TdcF is a bacterial reactive intermediate deaminase. The site studied here consisted mostly of loops, flanked by helical residues, and the binder was an antibody Fv. All structures and binding outcomes described below were computed, not measured.

Target sequence: MKREVVRVEPISTWLERWKAPASVVTCAGNMVFVSGLPPFDPATGEIAAGASIERQSELVMEQLKLCLVTAGASLDSVMKCNVFCTSAKHFATFNAVYARYFPKDPPTRIFVCIPEWTGPFDVEIDCIAMV

Starting Fv: VH: DVKLVESGGGLVKPGGSLKLSCAASGFTFSDYYMSWVRQTPEKRLEWVAIIRGEEENTYYSDSVKGRFTISRDNAKNTLYLQMSSLKSEDTAMYYCTRLMVGFFGFLVTGYWGQGTSVTVSS VL: DIQMTQSPASLSASVGETVTITCRASGNIRNNLAWYQQKQGKSPQLLVYNANNLEDGVPSRFSGSGSGTQYSLKINSLQPEDFGSYYCQHHNRYSSTFGGGTKLEIK

The predicted pose of the binder on its target:
């Protein structure tokens, strides 16, 4: 199996501007891997770092959905999510948003709080899915 | 485009109070950290206060802590600085600023208003 | 707390010359440094962020460099509109520190 990079516009362009050494999506066989991404403002491509936890959560979930669809997958084919945040106090708000995207039979998940984080934003999610 | 317009500056006596306003447009106001930065008559730049988009997190420089309150009204796209117990050292041009996220995740003062002048003298 | 020492405090140069302004941090700031230009009577404007990234619309004759505690702003082939004051800034999530400024004057 050969690793293939899938560009997801406009996110791939925004990530390149940030000089991050990562691809937005990679695929091999029937597996799809989606990078953790900052909560980009879709109107500008800037990171919405000051936004509410609810809005940051919505932004990262919509980005995840776009990445999956572009790769030929969907939210229903997600096997695992890794969720990272800046504080445990965000757990209830994030879960309320997250549940809207996985209302039935959700994928496996880890949710962890990071004591030190390089970005001023508060929520990040990656996933693994199948096609 | 991003536009920041300050108002409310003026002359005030020591011990007095003043409220600055900043009208913002050209971006989703509630998504961004906002800040006040001041420039003294000696042309030194000093940060004053920082506020998150939801008004939950505020941070102050030691020189103003306990005397100034940063706040925002996201429905009106307006940033505020309530200044109390003013001292002559608070005389400065006050700039409304919008922060952006720098590479590696630190904040950067990306956009500046034109400033509003505050003079504290007897 | 990080302190920023900027030098020189003033600089005289002619149009067409190349100048360098330096900023020293009291500790490693990991390229979290910005440069600002302030023309007479105007507000500061962002030139460079993350030590070496040019803000959109800034002429390519400006460049930032450095790492750790030592940072520089270089202006190649000075133009009349480049005269004014320059400031460096270290910003973290909940505080910032500016350098003392450099006044760039026409010789």
């Amino acid at each position: 199996m050969k690793r293939e990079v899938v560009r997801v516009e406009p996110i791939s362009t925004w990530l390149e501007r940030w000089k991050a050494p990562a691809s937005v999506v990679t695929c091999a066989g029937n597996m799809v891997f989606v990078s953790g991404l900052p909560p980009f403002d879709p109107a500008t491509g800037e990171i919405a770092a000051g936004a509410s936890i609810e809005r940051q959560s919505e932004l990262v979930m919509e980005q995840l959905k776009l990445c999956l669809v572009t790769a030929g997958a969907s939210l229903d084919s997600v096997m695992k999510c890794n969720v990272f945040c800046t504080s445990a106090k965000h757990f209830a708000t994030f879960n309320a948003v997250y549940a809207r995207y996985f209302p039935k039979d959700p994928p496996t998940r880890i949710f962890v709080c990071i004591p030190e984080w390089t970005g001023p934003f508060d929520v990040e999610i990656d996933c693994i899915a199948m096609v | 485009d991003v536009k920041l317009v300050e108002s409310g500056g003026g002359l005030v006596k020591p011990g007095g109070s003043l409220k600055l306003s900043c009208a913002a447009s050209g971006f989703t106001f509630s998504d961004y950290y906002m800040s006040w930065v001041r420039q003294t008559p000696e042309k030194r730049l000093e940060w004053v206060a920082i506020i998150r988009g939801e008004e939950e997190n505020t941070y102050y420089s030691d020189s103003v802590k306990g005397r100034f309150t940063i706040s925002r009204d996201n429905a009106k796209n307006t940033l505020y600085l309530q200044m109390s117990s003013l001292k002559s050292e608070d005389t400065a041009m006050y700039y409304c600023t919008r922060l952006m996220v720098g590479f590696f995740g630190f904040l950067v003062t990306g956009y500046w208003g034109q400033g509003t002048s505050v003079t504290v003298s007897s | 707390d990080i302190q920023m020492t900027q030098s020189p405090a003033s600089l005289s140069a002619s149009v067409g010359e190349t100048v360098t302004i330096t900023c020293r941090a009291s500790g490693n700031i990991r390229n979290n440094l910005a440069w600002y230009q302030q023309k007479q009577g105007k507000s500061p404007q962002l030139l460079v962020y993350n030590a070496n990234n040019l803000e959109d619309g800034v002429p390519s004759r400006f460049s930032g460099s450095g790492s750790g505690t030592q940072y520089s702003l270089k202006i190649n082939s000075l133009q009349p509109e480049d005269f004014g004051s320059y400031y460096c800034q270290h910003h973290n999530r909940y505080s910032s520190t500016f350098g003392g400024g450099t006044k760039l004057e026409i010789k």

Binder residues carry H: or L: for the heavy or light chain, and residues without a prefix belong to the target. Numbering is sequential along each chain and follows no antibody scheme.

In the starting model, CDR-H1 and CDR-H2 lay along the target stretch from Asp41 to Ser52, while CDR-H3 reached Trp18, Lys19, Glu46, Ile47 and Pro120. Each mutant was built on, and compared with, the best design so far, called the template.

## Mutant 1: H:D31K

H:Asp31 in CDR-H1 formed a salt bridge with Arg55, rested against Ala48 and Ala51, and made backbone hydrogen bonds with Gly50 and Ala51. It also sat near the like-charged Asp41. Following H:D31K, the target was predicted to be bound far worse than by the template.

No reliable complex emerged, and the mutation was dropped. A long, positive side chain beside Arg55 may have been repelled.

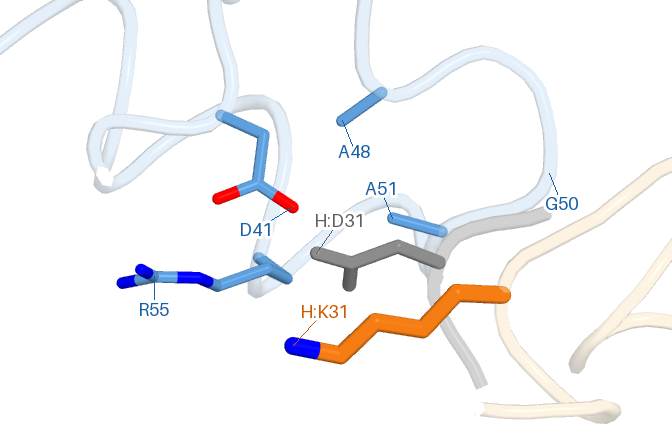
H:D31K near Asp41, Ala48 and Arg55, with the old side chain gray, the new one orange and target residues blue. Here and below, any dashes link polar atoms that lie close in one sampled model; only those that persist from model to model count as bonds in the text.

## Mutant 2: H:G105I

H:Gly105 in CDR-H3 only grazed Thr118, Gly119 and Pro120. The H:G105I mutant was predicted to lose affinity for the target.

Isoleucine settled against Thr118 and Gly119, but H:Arg52 lost its hydrogen bond to the Ala51 backbone and H:Phe103 lost contact with Lys19. A branched residue in place of flexible glycine may have shifted how the Fv sat. Glycine was retained.

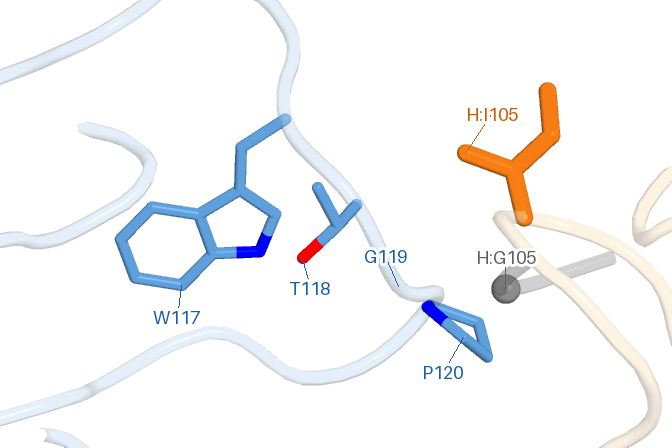
H:G105I beside Trp117, Thr118, Gly119 and Pro120.

## Mutant 3: L:R93Y

L:Arg93 in CDR-L3 made only glancing contact with Gly119. The L:R93Y form of the binder was modelled as gripping the target less tightly.

Tyrosine lay against Pro120, while the hydrogen bond from H:Arg52 to Ala51 again disappeared. Accommodating the rigid ring possibly cost more than the new contact returned. The template was unchanged.

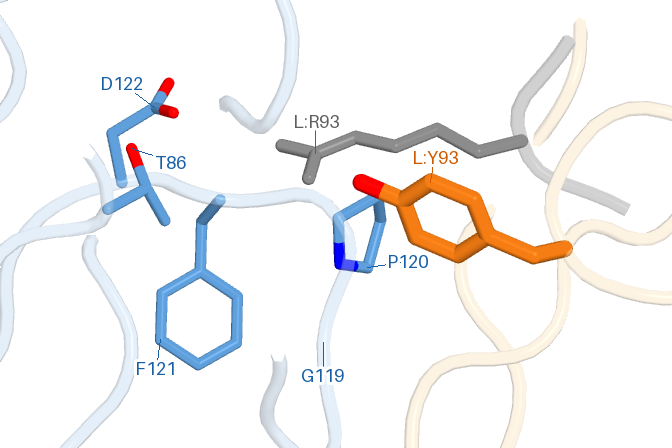
L:R93Y with Gly119, Pro120, Phe121 and Asp122.

## Mutant 4: H:F103V

H:Phe103 in CDR-H3 leaned on Trp18 and Lys19. Following H:F103V, the target was expected to be bound about as well as by the template.

Valine reached the same residues, suggesting that a smaller hydrophobic group could serve this patch. With no clear gain, the mutation was not carried forward.

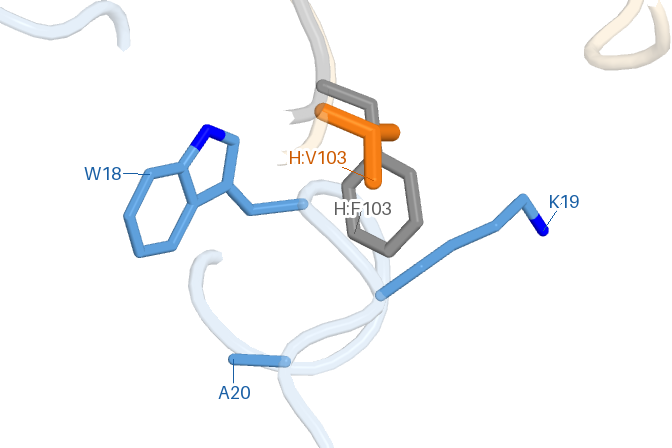
H:F103V next to Trp18, Lys19 and Ala20.

## Mutant 5: H:R52Y

H:Arg52 in CDR-H2 lay over Gly50, donated a hydrogen bond to the Ala51 backbone and formed a salt bridge with Asp122. The H:R52Y mutant was predicted to suffer a large loss of affinity.

It could not be placed on the target with any certainty and was discarded. Tyrosine offered no charge to pair with Asp122, and its ring may also have crowded the loop.

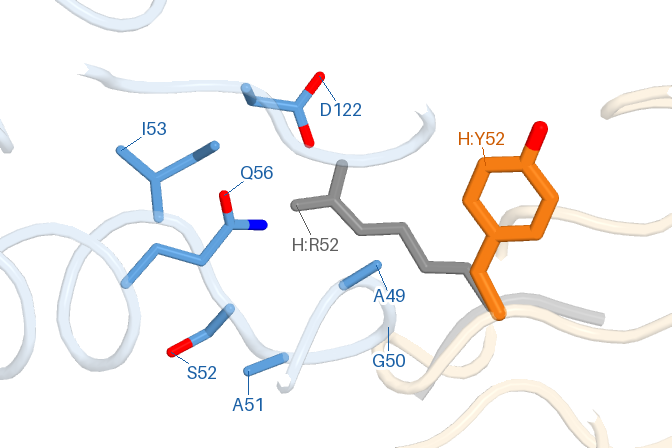
H:R52Y among Gly50, Ala51, Gln56 and Asp122.

## Mutant 6: H:G53T

H:Gly53 in CDR-H2 was hydrogen-bonded to Gly50, backbone to backbone. The H:G53T mutant was computed to associate with the target far less readily than the template.

The modelling gave no dependable bound arrangement. The backbones probably approached too closely to admit a branched side chain, and glycine stayed.

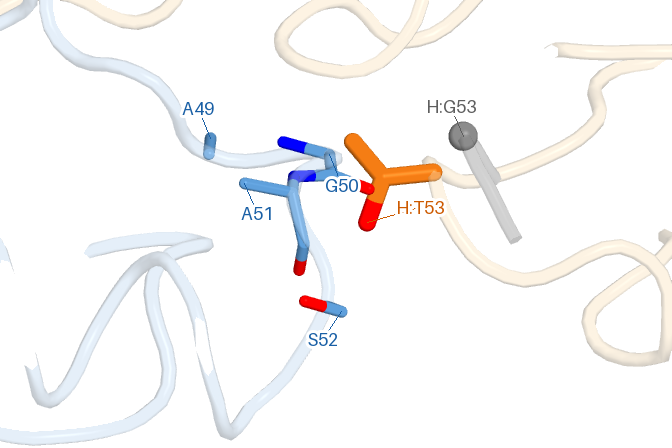
H:G53T laid onto the template's pose, with Ala49, Gly50, Ala51 and Ser52.

## Mutant 7: L:R93I

L:Arg93, which just brushed Gly119, was changed to isoleucine. When L:R93I was assessed, its predicted binding was on par with that of the template.

Isoleucine made no lasting target contact, while H:Phe103 picked up Ala20. Arginine therefore seemed dispensable in this template, which pointed to the ring as the trouble with tyrosine. The mutation was not adopted.

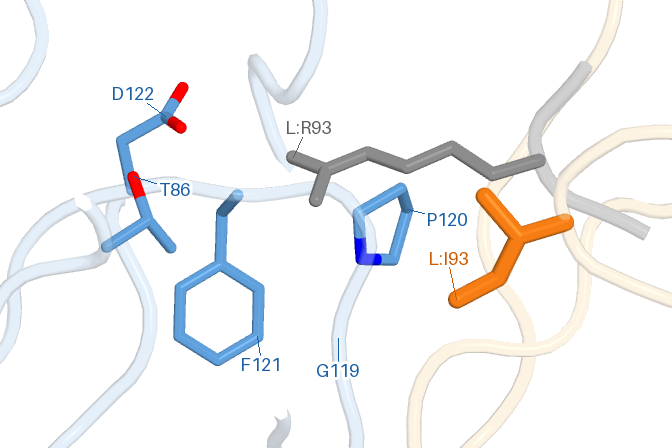
L:R93I with Thr86, Gly119, Pro120 and Asp122.

## Mutant 8: H:R52K

Lysine replaced H:Arg52, which touched Gly50, bonded to the Ala51 backbone and paired with Asp122. The H:R52K form was predicted to grip the target more tightly, and it became the template.

Lysine kept the Gly50 contact and the salt bridge but gave up the hydrogen bond, so that bond was apparently not essential. Taken with the tyrosine result, this suggested that a positive charge on a slim, flexible chain suited the position, although no new contact explained the gain.

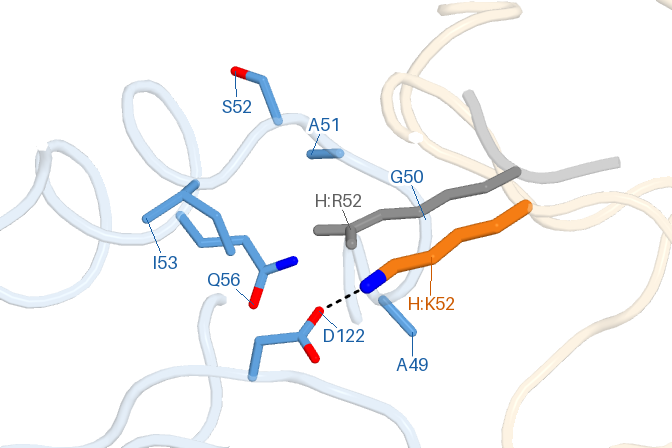
H:R52K among Gly50, Ala51, Gln56 and Asp122.

## Mutant 9: H:G53S

Serine was placed at H:Gly53, the backbone partner of Gly50. Following H:G53S, the target was predicted to be bound far worse than by the new template.

No trustworthy complex was found, and the mutant was set aside. Even a small side chain seemed too much, either for lack of room or because the turn needed backbone angles that favor glycine.

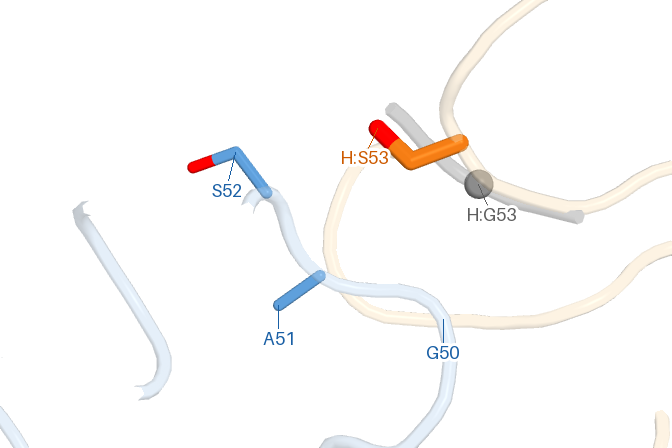
H:G53S beside Gly50, Ala51 and Ser52.

## Mutant 10: H:S30N

H:Ser30 in CDR-H1 lay at the fringe of Gly50 and Ala51. The H:S30N mutant was expected to keep roughly the affinity of the template.

Asparagine remained just as peripheral, which probably explained the tolerance. Elsewhere, L:Arg93 gained a hydrogen bond to the Pro120 backbone without evident benefit. Serine was kept.

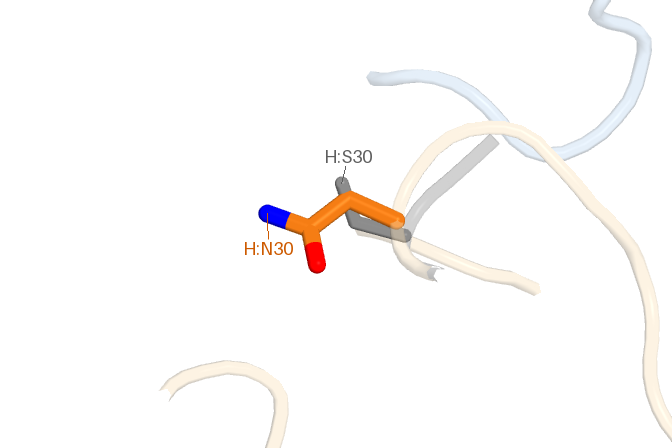
H:S30N, with no target residue close enough to be drawn.

## Mutant 11: H:G53N

H:Gly53, whose main chain bonded to that of Gly50, was changed to asparagine. The H:G53N mutant was modelled as associating far less readily than the template.

It yielded no credible placement and was rejected. Asparagine often tolerates glycine-like backbone angles, so its failure alongside serine and threonine made lack of space the likelier explanation.

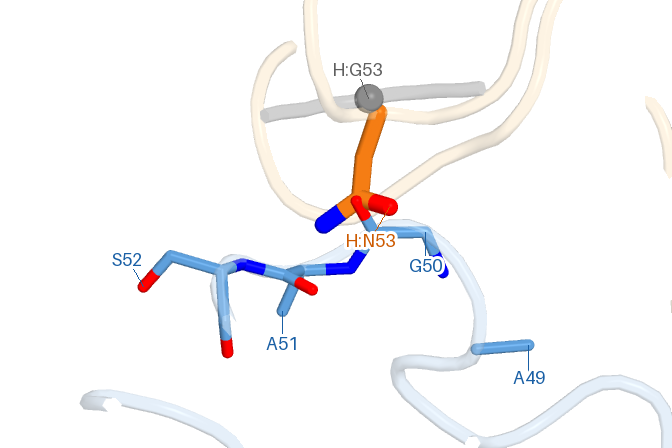
H:G53N laid onto the template's pose, near Ala49, Gly50 and Ala51.

## Mutant 12: H:F106Y

H:Phe106 in CDR-H3 scarcely reached Thr118. On assessment, the computed binding of H:F106Y was comparable to that of the template.

Tyrosine met Thr118 just as lightly, and its added hydroxyl apparently found no partner on the target. Phenylalanine stayed.

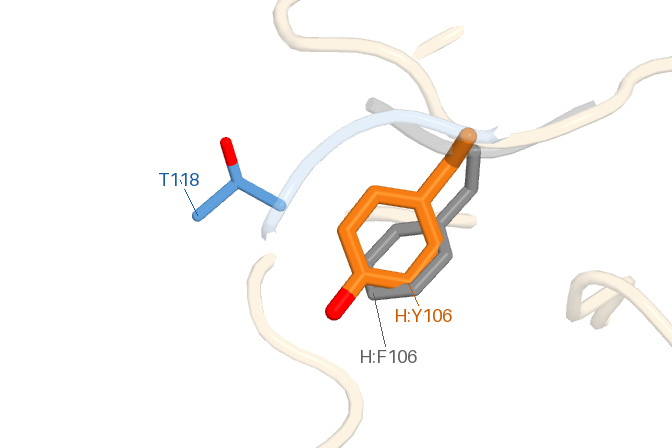
H:F106Y near Thr118.

## Mutant 13: H:F103V

This mutation was repeated on the template carrying H:Lys52, in which H:Phe103 contacted Arg17, Trp18 and Lys19. The H:F103V form was predicted to grip the target about as tightly.

Valine retained only the Trp18 contact, suggesting that touching Arg17 and Lys19 added little. Again the mutation was not taken up.

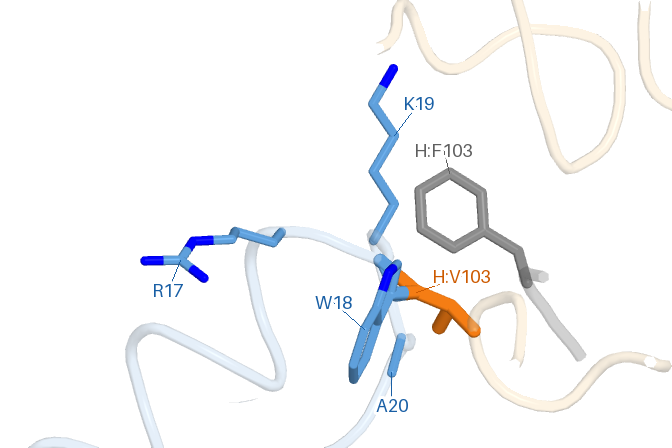
H:F103V with Arg17, Trp18, Lys19 and Ala20.

## Mutant 14: H:D31L

Leucine replaced H:Asp31, which paired with Arg55, touched Ala48 and Ala51, and lay close to the negative Asp41. Following H:D31L, the target was predicted to be bound far better than by the template, and the mutation was carried forward.

Leucine nestled against Asp41 and Ala48 and preserved the backbone hydrogen bonds with Gly50 and Ala51. Neighboring H:Tyr32 gained packing against Asp41. Relief of charge repulsion, together with nonpolar packing, probably outweighed the lost salt bridge. Flanked by Asp41 and Arg55, aspartate and lysine would each face a like charge, whereas leucine would not.

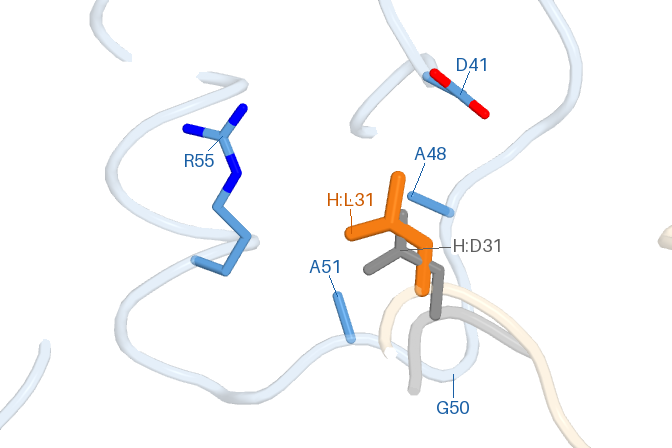
H:D31L among Asp41, Ala48, Gly50, Ala51 and Arg55.

## Mutant 15: H:E54D

H:Glu54 in CDR-H2 rested against Ser52. The H:E54D mutant was predicted to gain affinity for the target, and it became the template.

Aspartate touched the same residue, so the contacts did not account for the improvement. A shorter chain with the same charge may have given up less freedom on binding.

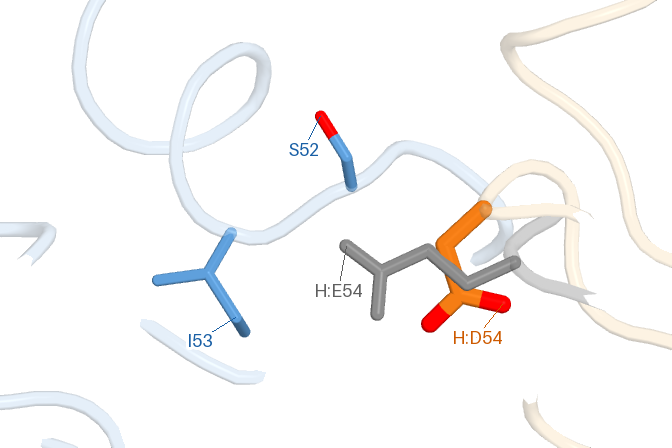
H:E54D beside Ser52 and Ile53.

## The resulting design

The best design overall was H:R52K+H:D31L+H:E54D. It was predicted to bind far better than the starting Fv, and its interface was modelled with confidence.

Final Fv: VH: DVKLVESGGGLVKPGGSLKLSCAASGFTFSLYYMSWVRQTPEKRLEWVAIIKGDEENTYYSDSVKGRFTISRDNAKNTLYLQMSSLKSEDTAMYYCTRLMVGFFGFLVTGYWGQGTSVTVSS VL: DIQMTQSPASLSASVGETVTITCRASGNIRNNLAWYQQKQGKSPQLLVYNANNLEDGVPSRFSGSGSGTQYSLKINSLQPEDFGSYYCQHHNRYSSTFGGGTKLEIK

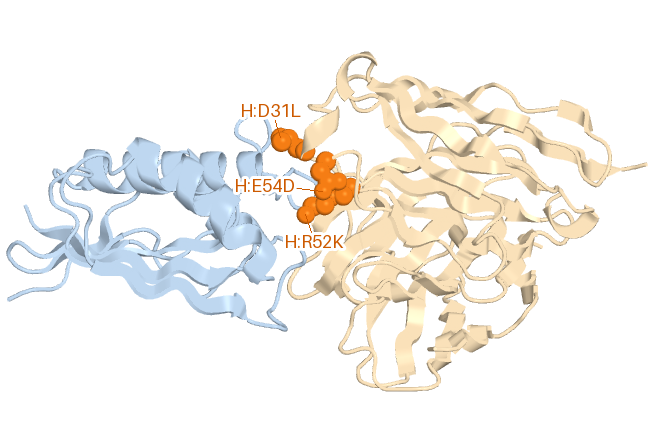
The whole final complex, with the target pale blue, the binder pale orange and the side chains of H:Leu31, H:Lys52 and H:Asp54 as orange spheres.

## What the target wanted from a binder

The predictions favored a close backbone fit to Gly50 and Ala51, supplied by H:Leu31 and H:Gly53. They preferred an uncharged, hydrophobic side chain at H:31, a positive one facing Asp122 at H:52 (lysine over arginine), glycine at H:53, and aspartate over glutamate at H:54.

Around this core, H:Tyr32 hydrogen-bonded to Asp41 and Thr44, H:Tyr33 covered Ala49 and Gly50, and H:Arg98 paired with Glu46. H:Val101, H:Phe103 and H:Leu107 together gave hydrophobic cover to Trp18, Ile47 and Pro120. Of these binder residues only H:Phe103 was varied, and valine served about equally well. In the final model L:Arg30 also paired with Glu116, and L:Arg93 engaged Pro120 and Asp122, although no mutant tested the worth of those contacts. Conservative changes at H:30 and H:106 made little difference.

The predictions weighed most heavily against lysine at H:31, tyrosine at H:52 and every side chain tried at H:53. They also disfavored isoleucine at H:105 and tyrosine at L:93, where added contact with the loop from Thr118 to Pro120 came with weaker predicted binding.